# Designing a minibinder against a thermonuclease strand edge

The exposed edge of a β-sheet poses a chemical problem: its backbone can hydrogen-bond to almost any strand, so a binder must find its specificity among the surrounding side chains. Here the edge belonged to a thermonuclease family protein from Oricola cellulosilytica.

Target sequence: MPVCGSGRRFNCVVDGDTLWVDGEKIRVANIDAPEVRGRCGRESVLAAEATRRLGHLLDRKPISIRALGSDRFGRTLAVVATPDGDVGEALVRQQLAVRWRGRREPASTLCAG

Starting binder, 63 residues: DEEYFVFPNIKGPEFLKILERLLESGQVDEAKRLIKAFEKVRGISPSLLRKIRRIFEKYKRKQ

The predicted pose of the binder on its target:
Amino acid sequence: MPVCGSGRRFNCVVDGDTLWVDGEKIRVANIDAPEVRGRCGRESVLAAEATRRLGHLLDRKPISIRALGSDRFGRTLAVVATPDGDVGEALVRQQLAVRWRGRREPASTLCAG
Amino acid sequence: DEEYFVFPNIKGPEFLKILERLLESGQVDEAKRLIKAFEKVRGISPSLLRKIRRIFEKYKRKQ
């Protein structure tokens, strides 16, 4: 699945936890991915890799969406999976996302080094 | 709860490859679930159905 461009967004990845599927904006449940415009260089590098990896996990694969509800921004909060498994879990295993703990991961955690 | 499927850039030939990989890994129930979903979303032609049946027979013989 390609990264979203400037045109109509239908099937594309925005970042490591946000994508468009058949014109619906999806937030991947239970994970927090690094921000594309990161608070430091390390966060930006991890974000780019997470975005690319999510696109690869979804490329030419059947995608199941299990909606859990909507967030206050109108995104569908969902578990997203392929026959290879839950994509959120895959990103966590690959250290490209962390499990959602009720808040955005602090910069000190992502930028420590 | 409410689960649905999409098949981005997946047509008959690509779908057959996906089914074959699932059967190779022993995921027979997932393959059957995806066939039902593909028919609901995209439909399954008689030609495609014959190819699906051939793939299932191939992997029954490997048991």

All structures were computed, as was every verdict on whether a change strengthened, weakened or maintained binding; nothing was measured.

Initially, binder Y4 and V6 paired with the backbone of target I65 and I63, while binder F7, I10, I18 and L34 gathered around target P62. Below, residues are the binder's unless marked as the target's. Each variant was built on, and compared with, the current lead, the best design up to that point.

## The paired strand and its neighbors

The first variant combined E2F, F5H and L34F. E2 had grazed target I65, R66 and A67, F5 had rested on target S64, and L34 on target P62. The set was computed to be unfavorable. F2 gained a backbone hydrogen bond to target A67, H5 hydrogen-bonded to target S64, and F34 kept its contact, leaving the setback unexplained.

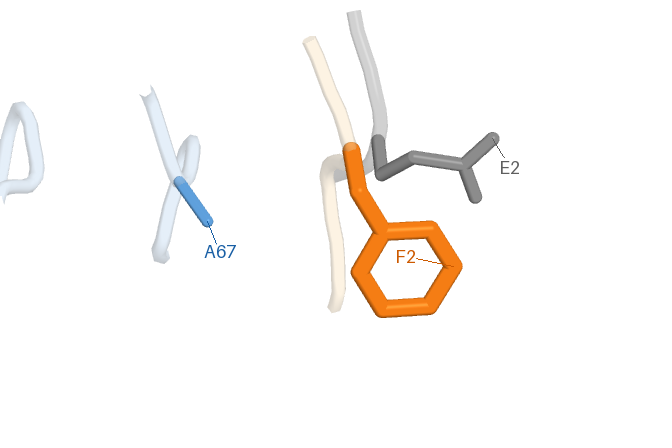
E2F near target A67, with the old side chain gray, the new one orange and target residues blue. Dashes in these pictures mark polar contacts in a single prediction; some don't hold up in repeat predictions, and the text doesn't count them.

Y4R and V6K altered both pairing residues. Y4 had hydrogen-bonded to target E24, and V6 had touched target V21, D22 and I63. Together they were expected to help, and this became the current lead. The backbone pairing survived, R4 formed a salt bridge with target E24, and K6 lay against target V21, D22 and I65. Positive charge probably suited this acidic patch. N9 also gained a backbone hydrogen bond to target R60.

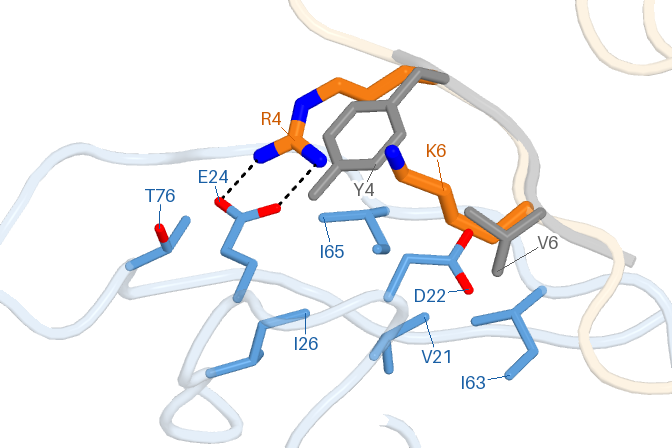
Y4R and V6K among target V21, D22, E24, I63 and I65.

K6L replaced that lysine, and I18W enlarged a residue touching target P62. The calculation came out unfavorable. W18 reached target R60, K61, P83 and D84, but L6 lost target D22 and I65, and the N9 bond vanished. Removing charge near the acidic patch or adding bulk at 18 could have been responsible.

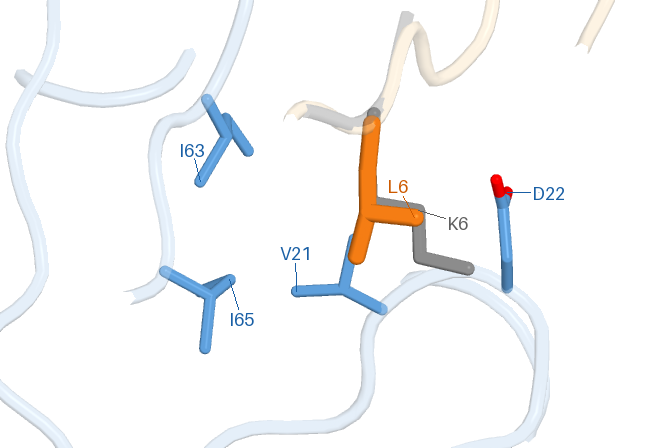
K6L beside target V21, D22, I63 and I65.

E3 had hydrogen-bonded to target S64, and F7 had leaned on target P62. Changing them with E3W and F7Y was expected to hurt badly. No reliable bound arrangement emerged, so neither change could be singled out.

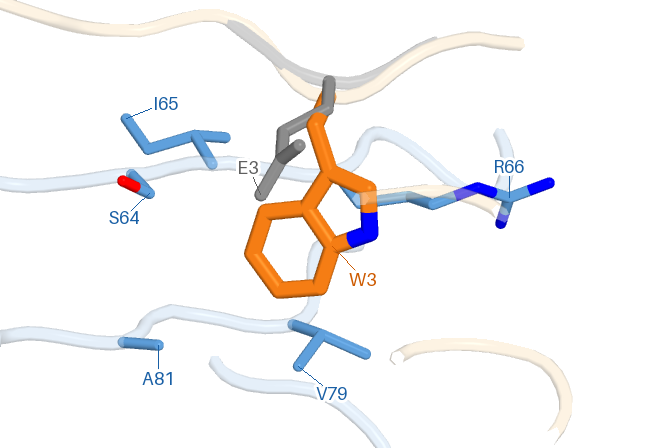
E3W near target S64, I65 and R66.

P8Y and I18F put aromatic rings where proline had touched target I63 and isoleucine target P62. This was computed to be strongly unfavorable. Y8 left target I63 for target M1, P2 and N11, while F18 added target K61 and P83, and K6 formed a salt bridge with target D22. Losing proline's rigidity may have outweighed these gains.

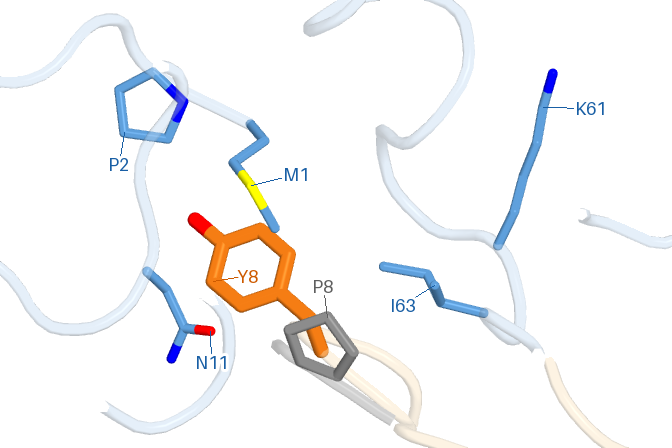
P8Y with target M1, P2, N11 and I63.

E2W, R4S and F5M changed residues that met target A67, E24 and S64, respectively. A large penalty was predicted. W2 added packing on target A67 and M5 spread over target P62 to S64, but S4 retained only its backbone bond. The missing salt bridge and side-chain contact with target I65 were plausible causes.

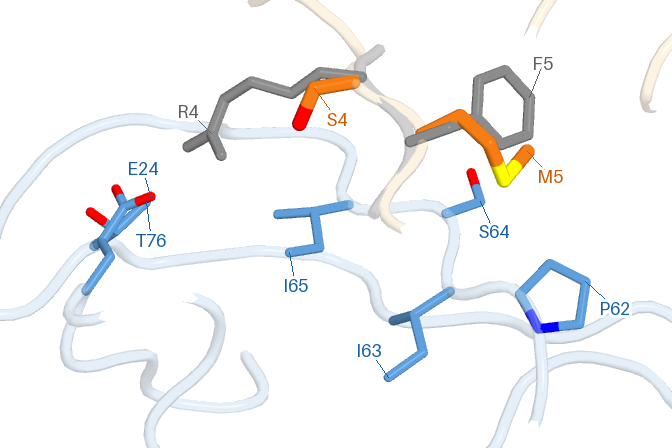
R4S and F5M with target E24 and P62 through I65.

## The target's proline loop and adjoining strand

I10 had covered target R60, K61 and P62, and I18 had touched the same proline. I10L with I18T was computed to be about neutral, and the current lead stayed. L10 preserved those contacts, as might suit an isomer of isoleucine, while T18 touched target P62 and P83.

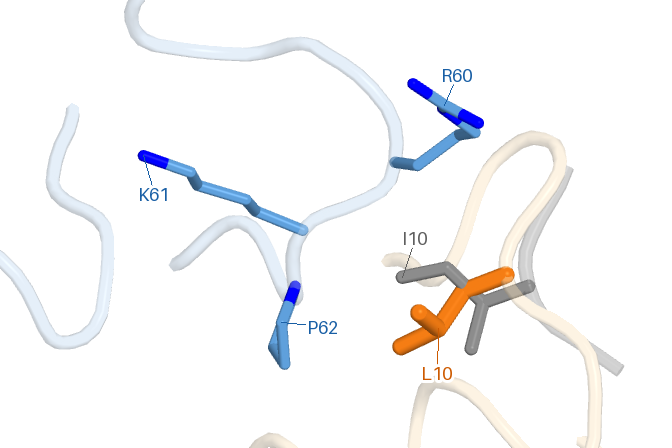
I10L against target R60, K61 and P62.

Three aliphatic residues arrived with E2L, F5L and K6I, replacing partners of target A67, S64 and the V21/D22 patch. They were expected to hurt considerably. L5 still touched target S64, but L2 lost the backbone bond to target A67, and I6 lost target D22 and I65. Giving up lysine without supplying another positive charge may have contributed.

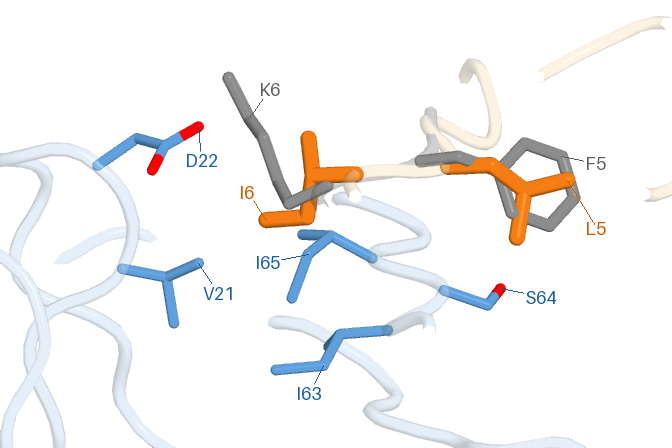
K6I and F5L with target V21, D22, I63, S64 and I65.

F5Y added a hydroxyl to the ring on target S64, and E14D shortened the salt-bridge partner of target R60. The pair was computed to be unfavorable. Both interactions persisted. The K6 contact with target I65 and the N9 bond disappeared, but they had also done so in the neutral variant, so the contacts offered little explanation.

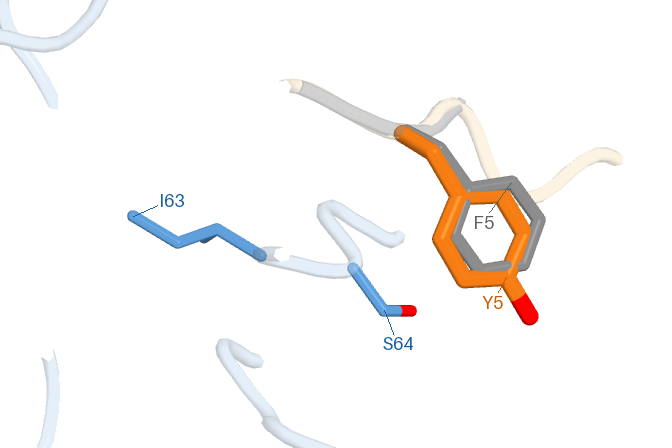
F5Y beside target I63 and S64.

E14V removed the acid facing target R60, alongside R21H at a position with no consistent partner. Predicted binding was essentially unchanged, and neither change was kept. V14 only brushed target R60, suggesting that this salt bridge contributed little.

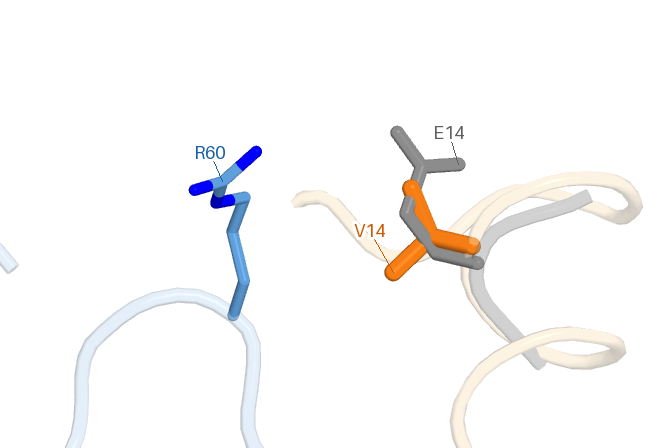
E14V near target R60.

E3K reversed the charge beside target S64, while I10M altered the residue spanning target R60 to P62. These changes were expected to hurt. K3 touched target S64 without a hydrogen bond, and M10 no longer reached target R60; either loss could have mattered.

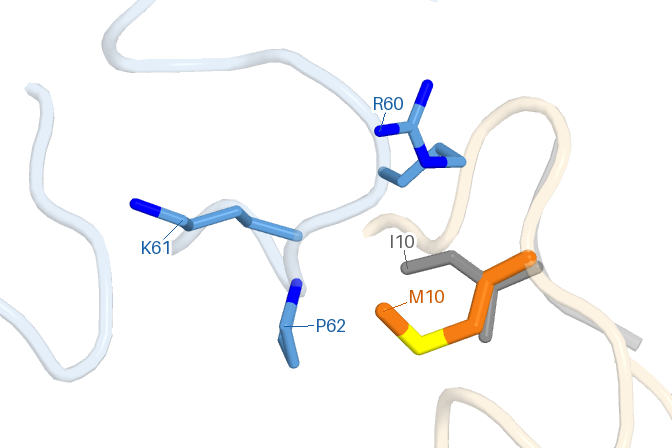
I10M with target R60, K61 and P62.

## The acidic patch and the binder's helices

K6A trimmed the side chain lying on target V21, D22 and I65. It came with L34I, at target P62, and V41K, at a position without a stable contact. The combination was computed to be favorable and became the current lead. A6 kept only its backbone bond, I34 stayed on target P62, and K41 formed a salt bridge with target D22. The second helix may thus have supplied charge more effectively than the strand had. P8 also gained target N11, and L22 target P83.

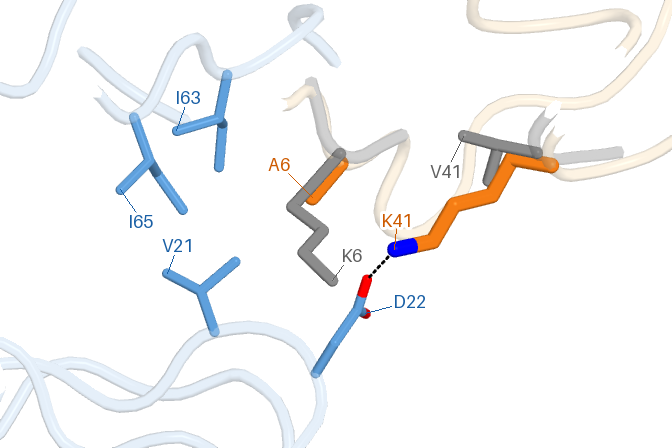
K6A and V41K near target V21, D22, I63 and I65.

E3W, I10E and R33Q replaced the partner of target S64, the residue covering target R60 to P62, and an arginine with no regular contact. The computed effect was severely unfavorable, and no dependable complex was obtained. Both variants containing E3W had now ended this way, although charge at the nonpolar position 10 was also suspect.

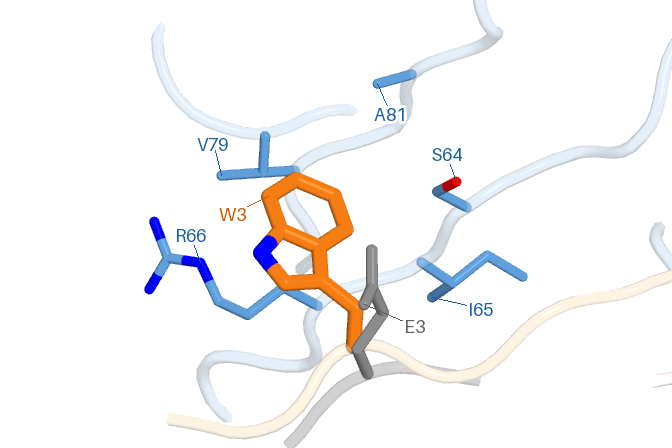
E3W beside target S64, I65 and R66.

P8 had touched target N11 and I63, and I18 target P62, before P8A and I18T. The pair was expected to hurt. A8 lost target I63, and L22 lost target P83, despite new N9 hydrogen bonds to target D59 and R60. Since I18T had appeared in a neutral variant, losing proline seemed the likelier cause.

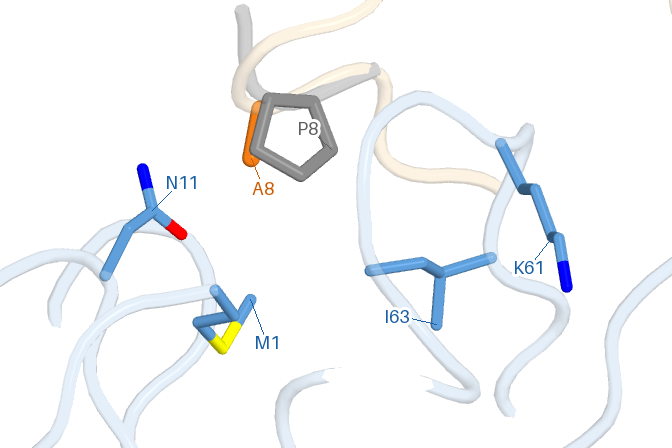
P8A with target M1, N11, K61 and I63.

F5H and L22Y changed the residues resting on target S64 and P83. The prediction was markedly unfavorable. H5 stayed on target S64, but Y22 scarcely reached target P83. Tyrosine may have fitted poorly in the helix, though every variant replacing F5 had also fared worse.

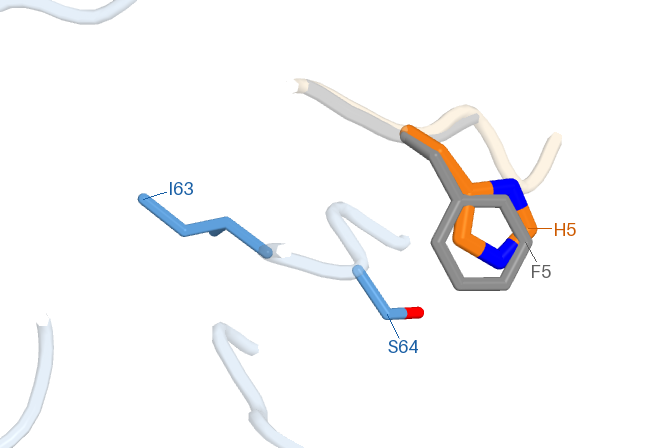
F5H near target I63 and S64.

## The interface core and its margins

E2V, I10F and L22G came together. E2 had skimmed target I65 to A67, I10 had covered target R60 to P62, and L22 had touched target P83. They were expected to hurt greatly, and the binder could not be placed with confidence. Glycine may have destabilized the helix, or phenylalanine crowded the target loop.

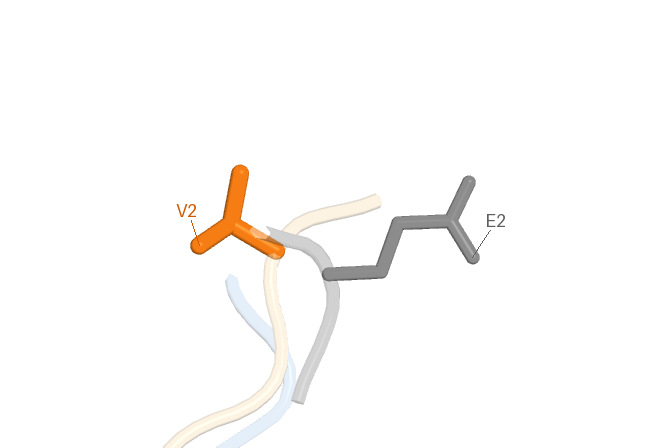
E2V, with no target residue close enough to be drawn.

A6F enlarged the residue backbone-bonded to target I63, while I10E put an acid in place of the isoleucine on target R60 to P62. This was computed to be highly unfavorable, with no trustworthy binding geometry. As in the earlier I10E variant, the basic residues nearby apparently could not compensate, though F6 might also have clashed.

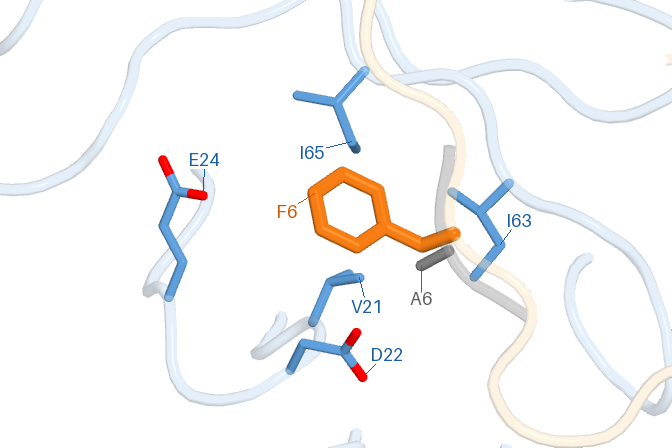
A6F among target V21, D22, E24, I63 and I65.

R4F and K41E removed the cations paired with target E24 and D22, and E14D shortened a residue only grazing target R60. Heavy damage to binding was predicted, and the complex could not be modelled reliably. Removing both salt-bridge partners and adding an acid near target D22 offered a likely explanation.

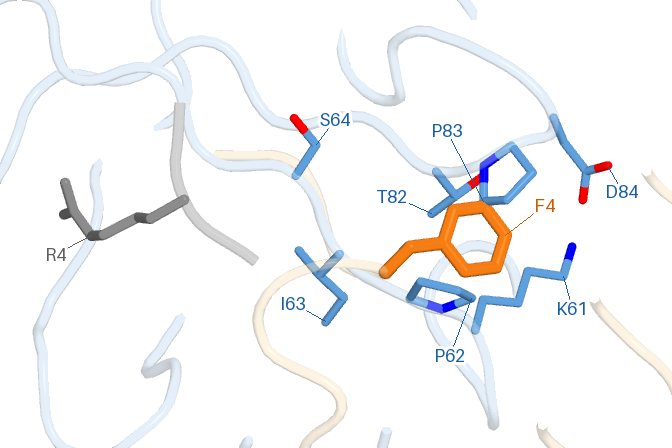
R4F, with the variant laid onto the earlier design's pose, near target K61 through S64 and T82 through D84.

D1Q and Q27R each added net positive charge; D1 had lacked a lasting contact, and Q27 had just reached target P83. They were expected to help, and this variant became the current lead. Q1 lightly touched target R66 to L68, and R27 hydrogen-bonded to the backbone of target P83. R21 formed a salt bridge with target D84 and E14 settled against target R60, while L22 left target P83. Arginine's reach may have secured this margin, but neither change was tested alone.

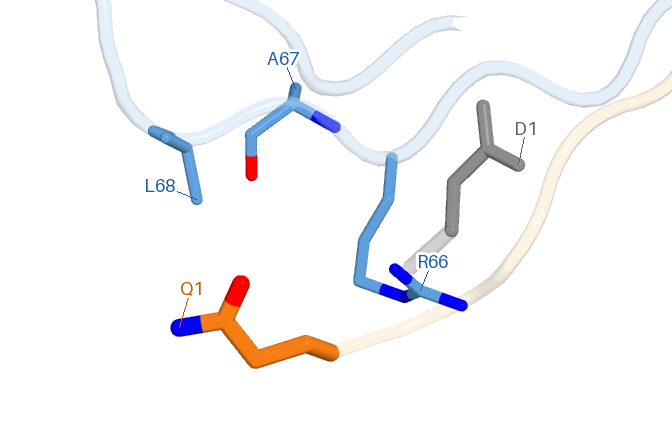
D1Q near target R66, A67 and L68, with the old binder laid onto the new pose.

## What the target favors

The best design overall carried D1Q, Y4R, V6A, Q27R, L34I and V41K. It was computed to be far more favorable than the start, with a confidently predicted interface.

Final binder: QEERFAFPNIKGPEFLKILERLLESGRVDEAKRIIKAFEKKRGISPSLLRKIRRIFEKYKRKQ

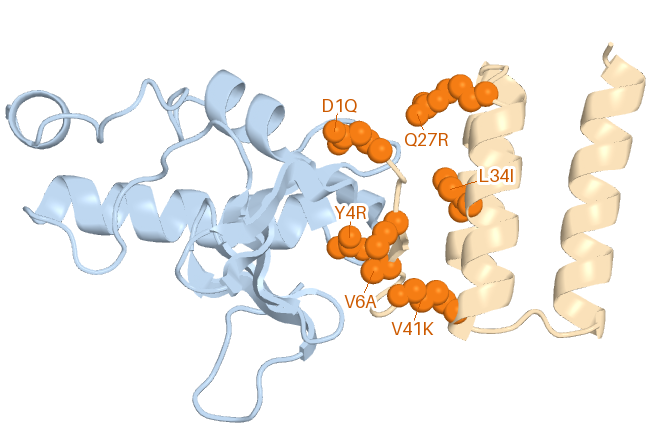
The final complex, with the target pale blue, the binder pale orange and side chains that differ from the start as orange spheres.

The predictions favored a strand paired through positions 4 and 6 with target I65 and I63. Position 4 suited arginine, facing target E24, and position 6 could be as small as alanine with K41 serving target D22. E3 and F5 were best left on target S64, and P8 on target I63.

Around target P62, the models favored nonpolar packing from F7, I10, I18 and I34, with leucine at 10 and threonine at 18 tolerated together. R27 and R21 engaged target P83 and D84, whereas the E14 salt bridge appeared dispensable.

Because changes came in groups, individual preferences remained inferences. The predictions argued against new aromatic bulk at 3, 6, 8, 10 or 18, an acid at 10, replacing L22 with glycine or tyrosine, and stripping positive charge from opposite target D22 and E24. Extra contacts alone did not ensure better predicted binding.